# Mutating a nanobody against glyoxalase

The target was a glyoxalase, or possibly one domain of it: MTDVSLITYTVTDLAAAKRFFGELIGAEPYADMPGYVGYRSGEIEIGLVPNAAKSEPDALPYWTVRDIAASVHALVDAGGTIVQEIRDVGYGLLVASVQDPNGAIVGLRQPPG

The starting design was a 124-residue nanobody: QVQLQESGGGLVQTGGSLRLSCKASGRTSSINATAWSRQAPGKQREFVASIIAINDYTYYSGSVKGRFTVSRDNAKETVYLQMNDLKPEDSAVYYCAASRLAGAGSKLEVYDYWGRGTQVTVSS

A model of the two together, with the target as the first chain:
Amino acid sequence: MTDVSLITYTVTDLAAAKRFFGELIGAEPYADMPGYVGYRSGEIEIGLVPNAAKSEPDALPYWTVRDIAASVHALVDAGGTIVQEIRDVGYGLLVASVQDPNGAIVGLRQPPG
Amino acid sequence: QVQLQESGGGLVQTGGSLRLSCKASGRTSSINATAWSRQAPGKQREFVASIIAINDYTYYSGSVKGRFTVSRDNAKETVYLQMNDLKPEDSAVYYCAASRLAGAGSKLEVYDYWGRGTQVTVSS
Repeated sequence: MTDVSLITYTVTDLAAAKRFFGELIGAEPYADMPGYVGYRSGEIEIGLVPNAAKSEPDALPYWTVRDIAASVHALVDAGGTIVQEIRDVGYGLLVASVQDPNGAIVGLRQPPG
Repeated sequence: QVQLQESGGGLVQTGGSLRLSCKASGRTSSINATAWSRQAPGKQREFVASIIAINDYTYYSGSVKGRFTVSRDNAKETVYLQMNDLKPEDSAVYYCAASRLAGAGSKLEVYDYWGRGTQVTVSS
């Protein structure tokens, strides 16, 4: 089963982003730190990540997958280009990202176990 | 079932250092954030420090900032709390907690899993 679980927004002005997304979502953040602000929006999380030095996409949806290696292979076979190789970001949580032929990037997350 | 095991507590003199460890085991489905909290006798449990997986961002309570450092060793499934310049006010049972949320911070109610704690005692 594959579904979007997290959308991150890379932002240059975190305070402005908090005001904007706080109004849009209509809820207090579950985490409010200088390096990450997190909201629940229904069944998904919205994460604001400061990154003044990067011009990466403003939003990166992460899809939860059961087998990240198989998913990456299938996306590459469908014309994708790997942007971030599979890596363990802690406790066996695997992440990757793949760019579609038109330049859109999606994230993949495989929870441990 | 996720199990968190703290270790490294003990008795230390004022000004001393200790390093606590939090090892995660069991059915660790998605731990994205780990925090340290502490509870002194007669007081409520309070947030100490956290680290999140999404960008390795660390966050500290004002009372420990500059003296404590949280870090993570992914290969060992372990989070550490290095405690320097310890004061008698730091005496408490220290608890490790973990959250499935991508970036949990100081709100302790969002942590899903808790360890049994390790005692730290700082003598005058």

Every structure and binding effect here was a computational best guess, and none was measured. Residues are numbered sequentially along each chain, without an antibody numbering scheme.

The nanobody began with all three binding loops (CDRs) on the target. In CDR1, Asn32 reached target Arg109, while Ile31 joined framework residues Ala24, Glu77 and Val79 around target Tyr91. CDR2 covered the target's Met33 to Tyr36 stretch and touched its Val89. CDR3 met target Leu6, Pro29, Tyr30, Arg40 and Glu45. Each candidate mutated the parent sequence, meaning the best nanobody up to that point, and was compared with it.

1. Asn32 to Asp changed the residue hydrogen-bonded to target Arg109. After this mutation, predicted affinity was higher, and the candidate became the parent sequence. Aspartate formed a salt bridge with the arginine, probably helping by adding a complementary charge in nearly the same shape.

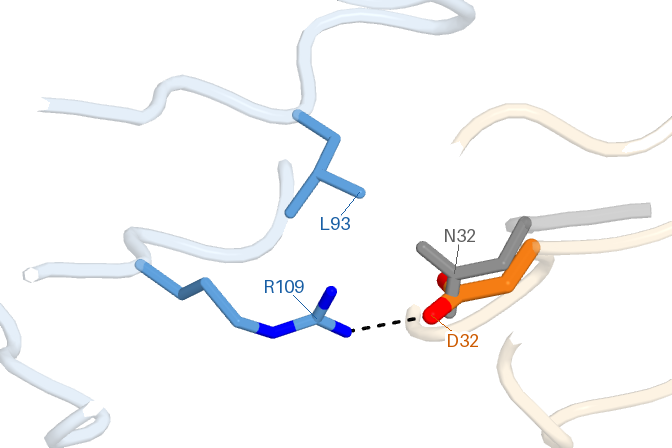
Asn32 to Asp beside target Leu93 and Arg109, with the old side chain gray, the new one orange and target residues blue. Here and below, any dashes link polar atoms that lie close in one sampled model; the description keeps to bonds found in a majority of the models.

2. Asp56 to Ser came with Leu101 to Arg. Asp56 had no lasting contact, while Leu101 lay against target Tyr30, Arg40 and Glu45. The pair deserved a look because it severely impaired predicted binding, and it was dropped. The nanobody could not be placed reliably. Repulsion from target Arg40 was plausible, but neither mutation was tested alone.

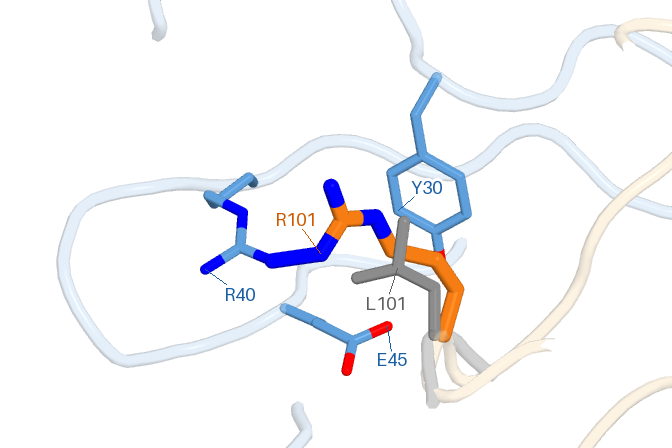
Leu101 to Arg beside target Tyr30, Arg40 and Glu45.

3. Thr28 to His altered a CDR1 residue that grazed target Pro112. Predicted affinity went up, and the mutation was kept. Histidine found no steady partner, so local contacts did not explain the gain. Elsewhere, Ile54 reached target Tyr62, Asn74 met target Asp88, and the Gly103 backbone hydrogen-bonded to target Tyr30, while Ile52 left target Met33. The nanobody may have settled differently overall.

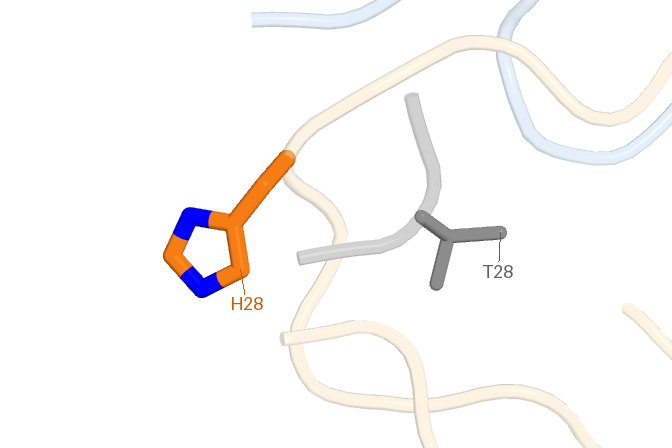
Thr28 to His, with the old binder overlaid on the new pose and no target residue close enough to draw.

4. Tyr57 to Thr accompanied Arg100 to Asn. Tyr57 covered target Met33, Pro34 and Gly35 and hydrogen-bonded to that glycine's backbone; Arg100 brushed target Glu45. The prediction marked this as a likely major setback, and neither was kept. Threonine preserved the hydrogen bond but lost target Pro34, and Ile54 left target Thr8. Losing the ring may have hurt, though Asn100 could have contributed.

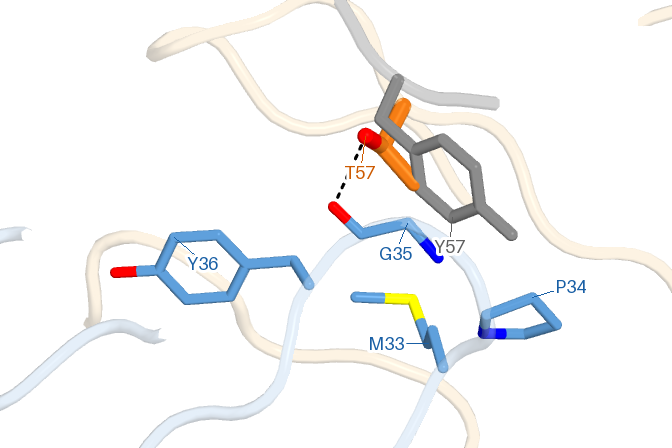
Tyr57 to Thr beside target Met33, Pro34, Gly35 and Tyr36.

5. Ala102 to Pro changed a CDR3 residue that touched target Leu6 and hydrogen-bonded through its backbone to target Glu45. Afterward, computed affinity was far lower, so alanine stayed. No dependable pose emerged. Proline lacks a backbone NH and restricts loop shape, and either property could have disrupted that bond.

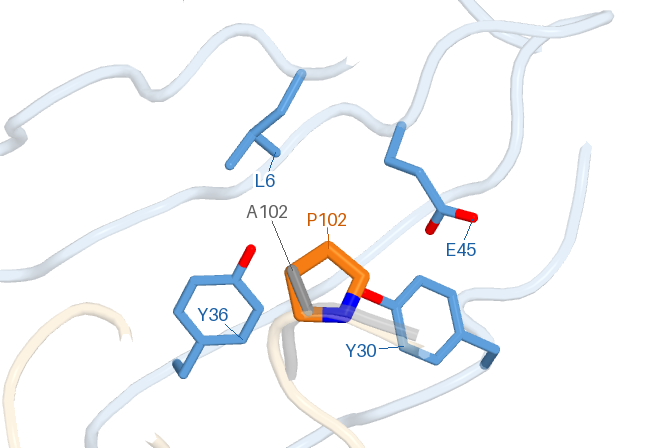
Ala102 to Pro beside target Leu6, Tyr30, Tyr36 and Glu45.

6. Ala102 to Met replaced the same alanine next to target Leu6 and Glu45. It was instructive because it weakened modelled binding, and it was discarded. Both contacts survived, but the binder's Asp32 now sat near the likewise negative target Glu45. Accommodating the longer side chain may have brought those charges together.

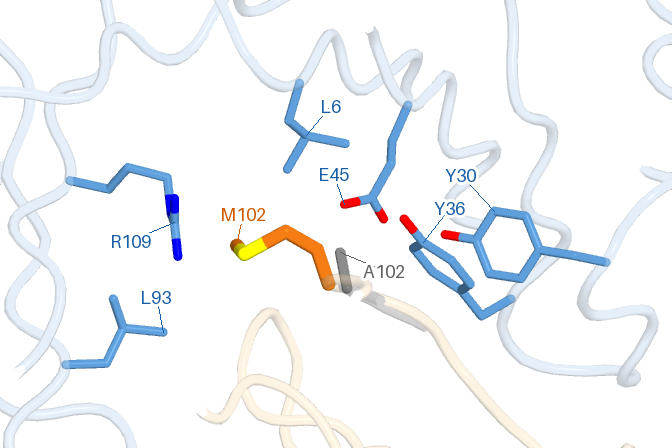
Ala102 to Met amid target residues including Leu6, Glu45 and Arg109.

7. Ser30 to Asn was paired with Tyr59 to Arg. Ser30 skimmed target Leu93, Arg109, Pro111 and Pro112, while Tyr59 rested on target Met33 and Pro34. Predicted affinity went sharply down, and the parent sequence stood. Asn30 settled against target Pro111, but Arg59 kept only target Met33, and framework Cys22 lost a backbone hydrogen bond to target Tyr91. Aromatic rings pack well against proline, so removing Tyr59 was a plausible but unisolated cause.

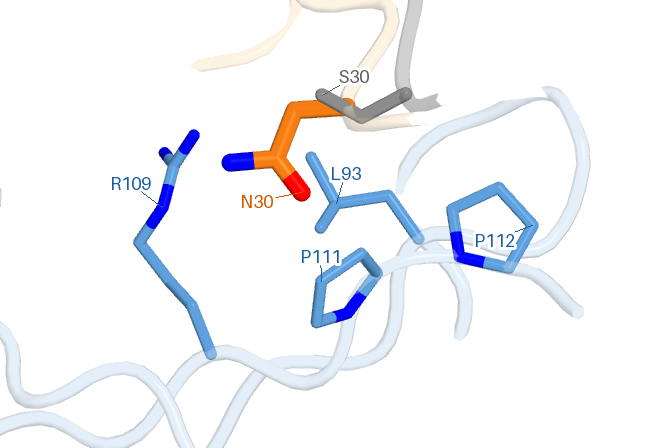
Ser30 to Asn beside target Leu93, Arg109, Pro111 and Pro112.

8. Ile54 to Arg came with Ala104 to Val. Ile54 contacted target Thr8, Tyr36 and Tyr62, while Ala104 lightly touched target Tyr30, Ala31 and Met33. This was likely a large setback for predicted binding, and both were dropped. The complex could not be modelled confidently. A charge in a largely nonpolar patch, crowding of CDR3, or both could have been responsible.

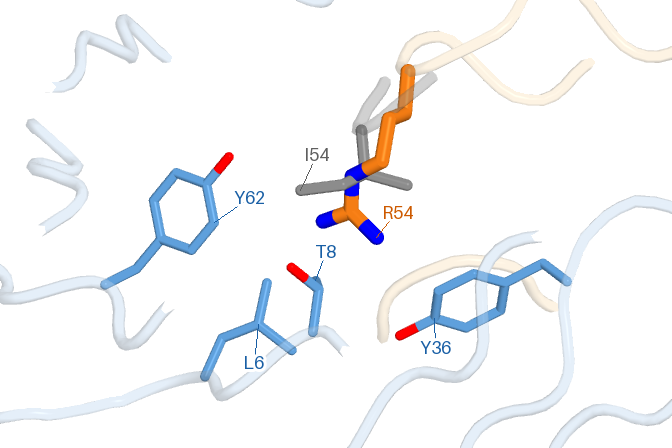
Ile54 to Arg beside target Leu6, Thr8, Tyr36 and Tyr62.

9. Tyr57 to Ser replaced the ring lying across target Met33, Pro34 and Gly35. After the change, expected affinity was lower, so tyrosine remained. Serine touched only target Gly35 and lacked the hydrogen bond. Like threonine earlier, it seemed too small to cover this surface.

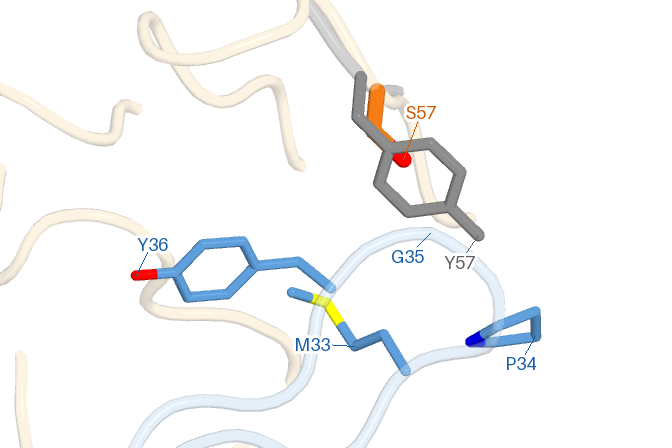
Tyr57 to Ser beside target Met33, Pro34, Gly35 and Tyr36.

10. Ala102 to Pro was combined with Ser106 to Thr. Ala102 engaged target Leu6 and Glu45, whereas Ser106 had no regular partner. The combination merited attention because it greatly impaired predicted binding, and it was set aside. Placement was again uncertain, and proline alone had already been enough to produce that result.

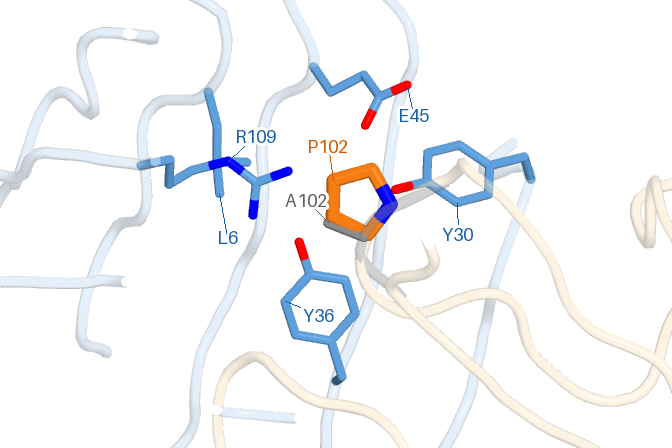
Ala102 to Pro beside target Leu6, Tyr30, Tyr36, Glu45 and Arg109.

11. Ile31 to Asp changed a side chain resting against target Tyr91. Computed affinity came back far lower, and isoleucine stayed. Aspartate still touched the tyrosine, but backbone hydrogen bonds from Cys22 to target Tyr91 and from Gly103 to target Tyr30 disappeared. A carboxylate is costly to remove from water and probably suited this aromatic neighbor poorly.

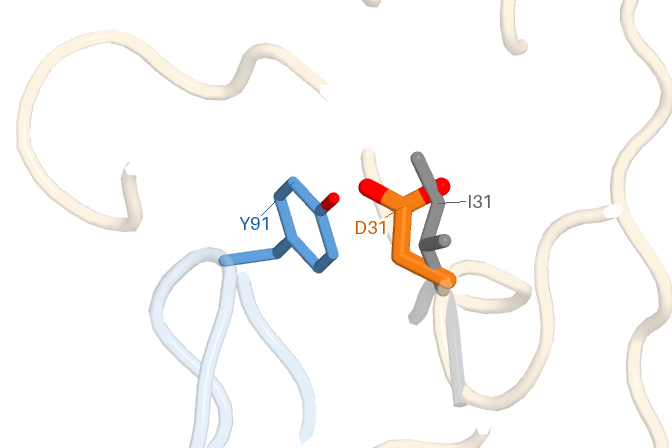
Ile31 to Asp beside target Tyr91.

12. Ser106 to Thr, now alone, altered a CDR3 position without steady target contact. By prediction it was likely a wash, and it was not adopted. Threonine also found no partner, supporting proline as the cause of candidate 10's decline.

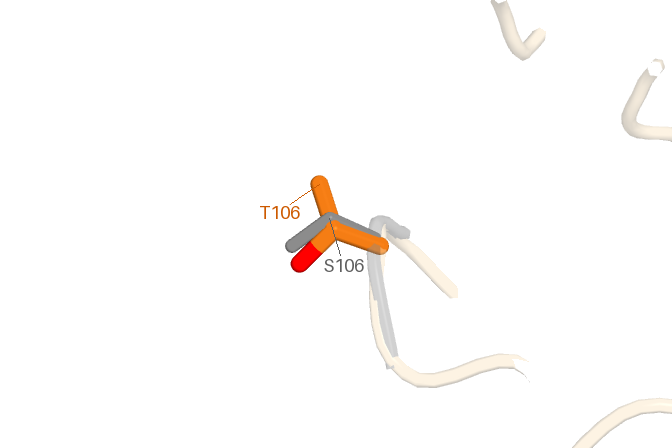
Ser106 to Thr, with no target residue close enough to draw.

13. Ser29 to Asp accompanied Ile54 to Val. Ser29 grazed target Pro112, and Ile54 lay against target Thr8, Tyr36 and Tyr62. After these mutations, predicted affinity was higher, and both entered the parent sequence. Asp29 still only grazed the proline, Val54 kept just target Tyr36, and Ile52 regained target Met33. A smaller nonpolar residue may have let CDR2 sit better, but neither mutation could be credited separately.

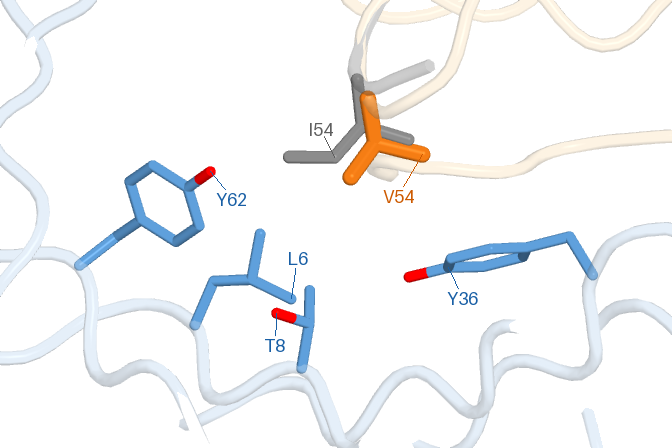
Ile54 to Val beside target Leu6, Thr8, Tyr36 and Tyr62.

14. Ile31 to Phe and Ala53 to Val changed residues touching target Tyr91 and Val89, respectively. They were worth examining because together they greatly weakened modelled binding, and neither was retained. Each kept its partner, but Cys22 and Val79 lost their backbone hydrogen bonds to target Tyr91. Added bulk at either position may have displaced that tyrosine from the framework.

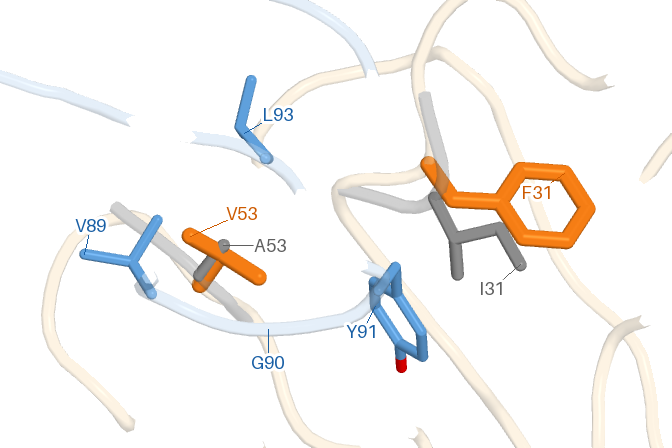
Ile31 to Phe and Ala53 to Val beside target Val89, Gly90, Tyr91 and Leu93.

15. Ala104 to Phe replaced a residue in light contact with target Tyr30, Ala31 and Met33. Predicted affinity fell steeply, leaving the parent sequence unchanged. No reliable pose was found, as with the valine-containing candidate 8, suggesting little room for a larger side chain here.

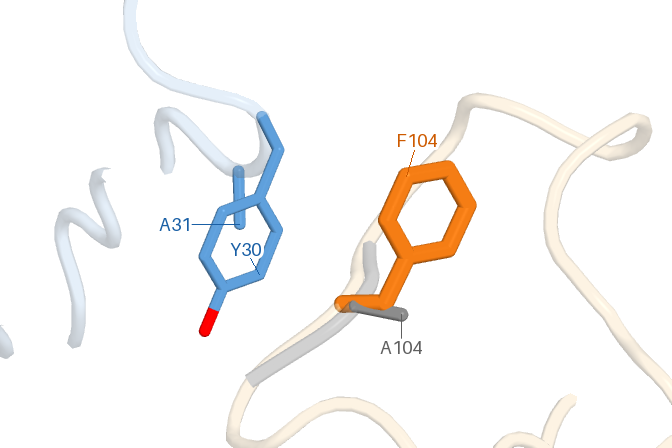
Ala104 to Phe beside target Tyr30 and Ala31.

16. Ala53 to Arg came with Asn55 to Gln. Ala53 touched target Val89, and Asn55 hydrogen-bonded to the backbone of target Gly35. The pair was likely a serious setback for computed affinity and was dropped. Arg53 spread across target Val89 to Tyr91, while Gln55 traded the hydrogen bond for contact with target Tyr36 and Val49. Meanwhile, Val54 left target Tyr36, Tyr57 left target Pro34, and Val79 lost its bond to target Tyr91. The longer side chains apparently gained contacts at their neighbors' expense.

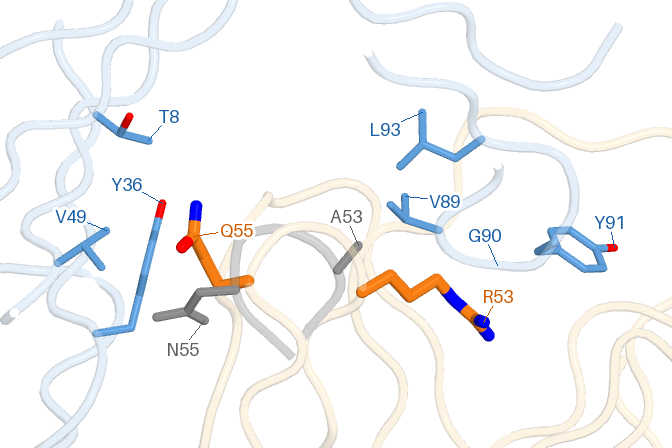
Ala53 to Arg and Asn55 to Gln amid target residues including Tyr36, Val49, Val89 and Tyr91.

17. Arg27 to Pro altered a CDR1 residue with no persistent target contact. Afterward, predicted affinity was about the same, so arginine stayed. Proline made no steady contact either, although the Ala102 backbone gained a hydrogen bond to target Tyr30. Proline was presumably tolerated because this position contributed little to the interface.

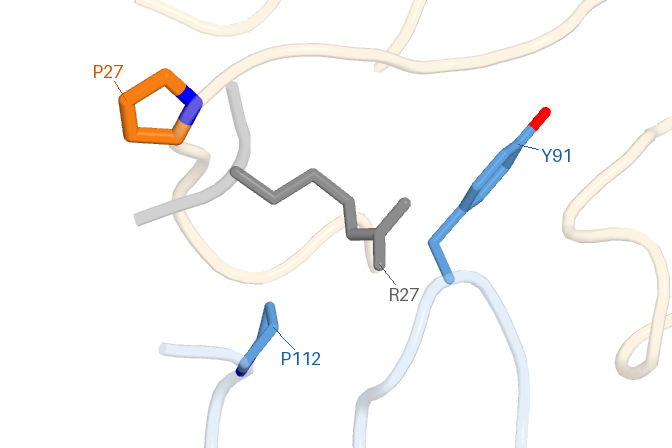
Arg27 to Pro with target Tyr91 and Pro112.

The best design carried Thr28 to His, Ser29 to Asp, Asn32 to Asp and Ile54 to Val: QVQLQESGGGLVQTGGSLRLSCKASGRHDSIDATAWSRQAPGKQREFVASIIAVNDYTYYSGSVKGRFTVSRDNAKETVYLQMNDLKPEDSAVYYCAASRLAGAGSKLEVYDYWGRGTQVTVSS

Its predicted binding was far better than the starting design's, and its interface was modelled with moderate confidence.

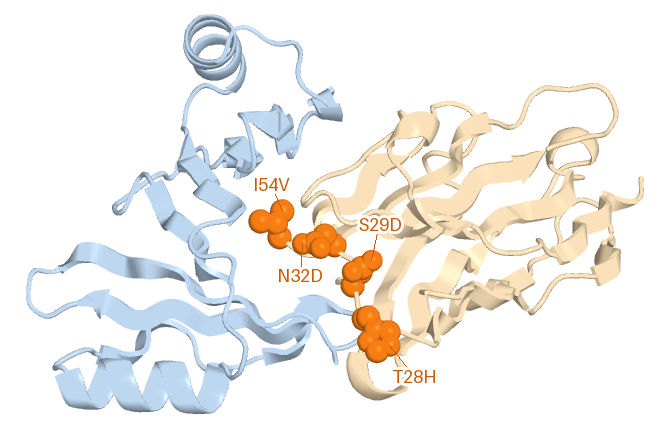
The whole final complex, with the target pale blue, the binder pale orange and side chains differing from the start as orange spheres.

Against this target, the predictions favored an acidic residue at binder position 32, facing target Arg109. Around target Tyr91 they favored the aliphatic Ile31, with backbone hydrogen bonds from framework Cys22 and Val79 intact. Over the target's Met33 to Tyr36 stretch, the preferred CDR2 offered aromatic Tyr57 and Tyr59, a compact nonpolar residue at 54 and hydrogen-bonding Asn55, while small Ala53 met target Val89; of these, only position 57 was varied alone. In CDR3, the predictions favored alanine at 102 and 104 and, less certainly, leucine at 101. They disfavored proline at 102, extra bulk at the small positions, and candidates that put charges in place of nonpolar contacts.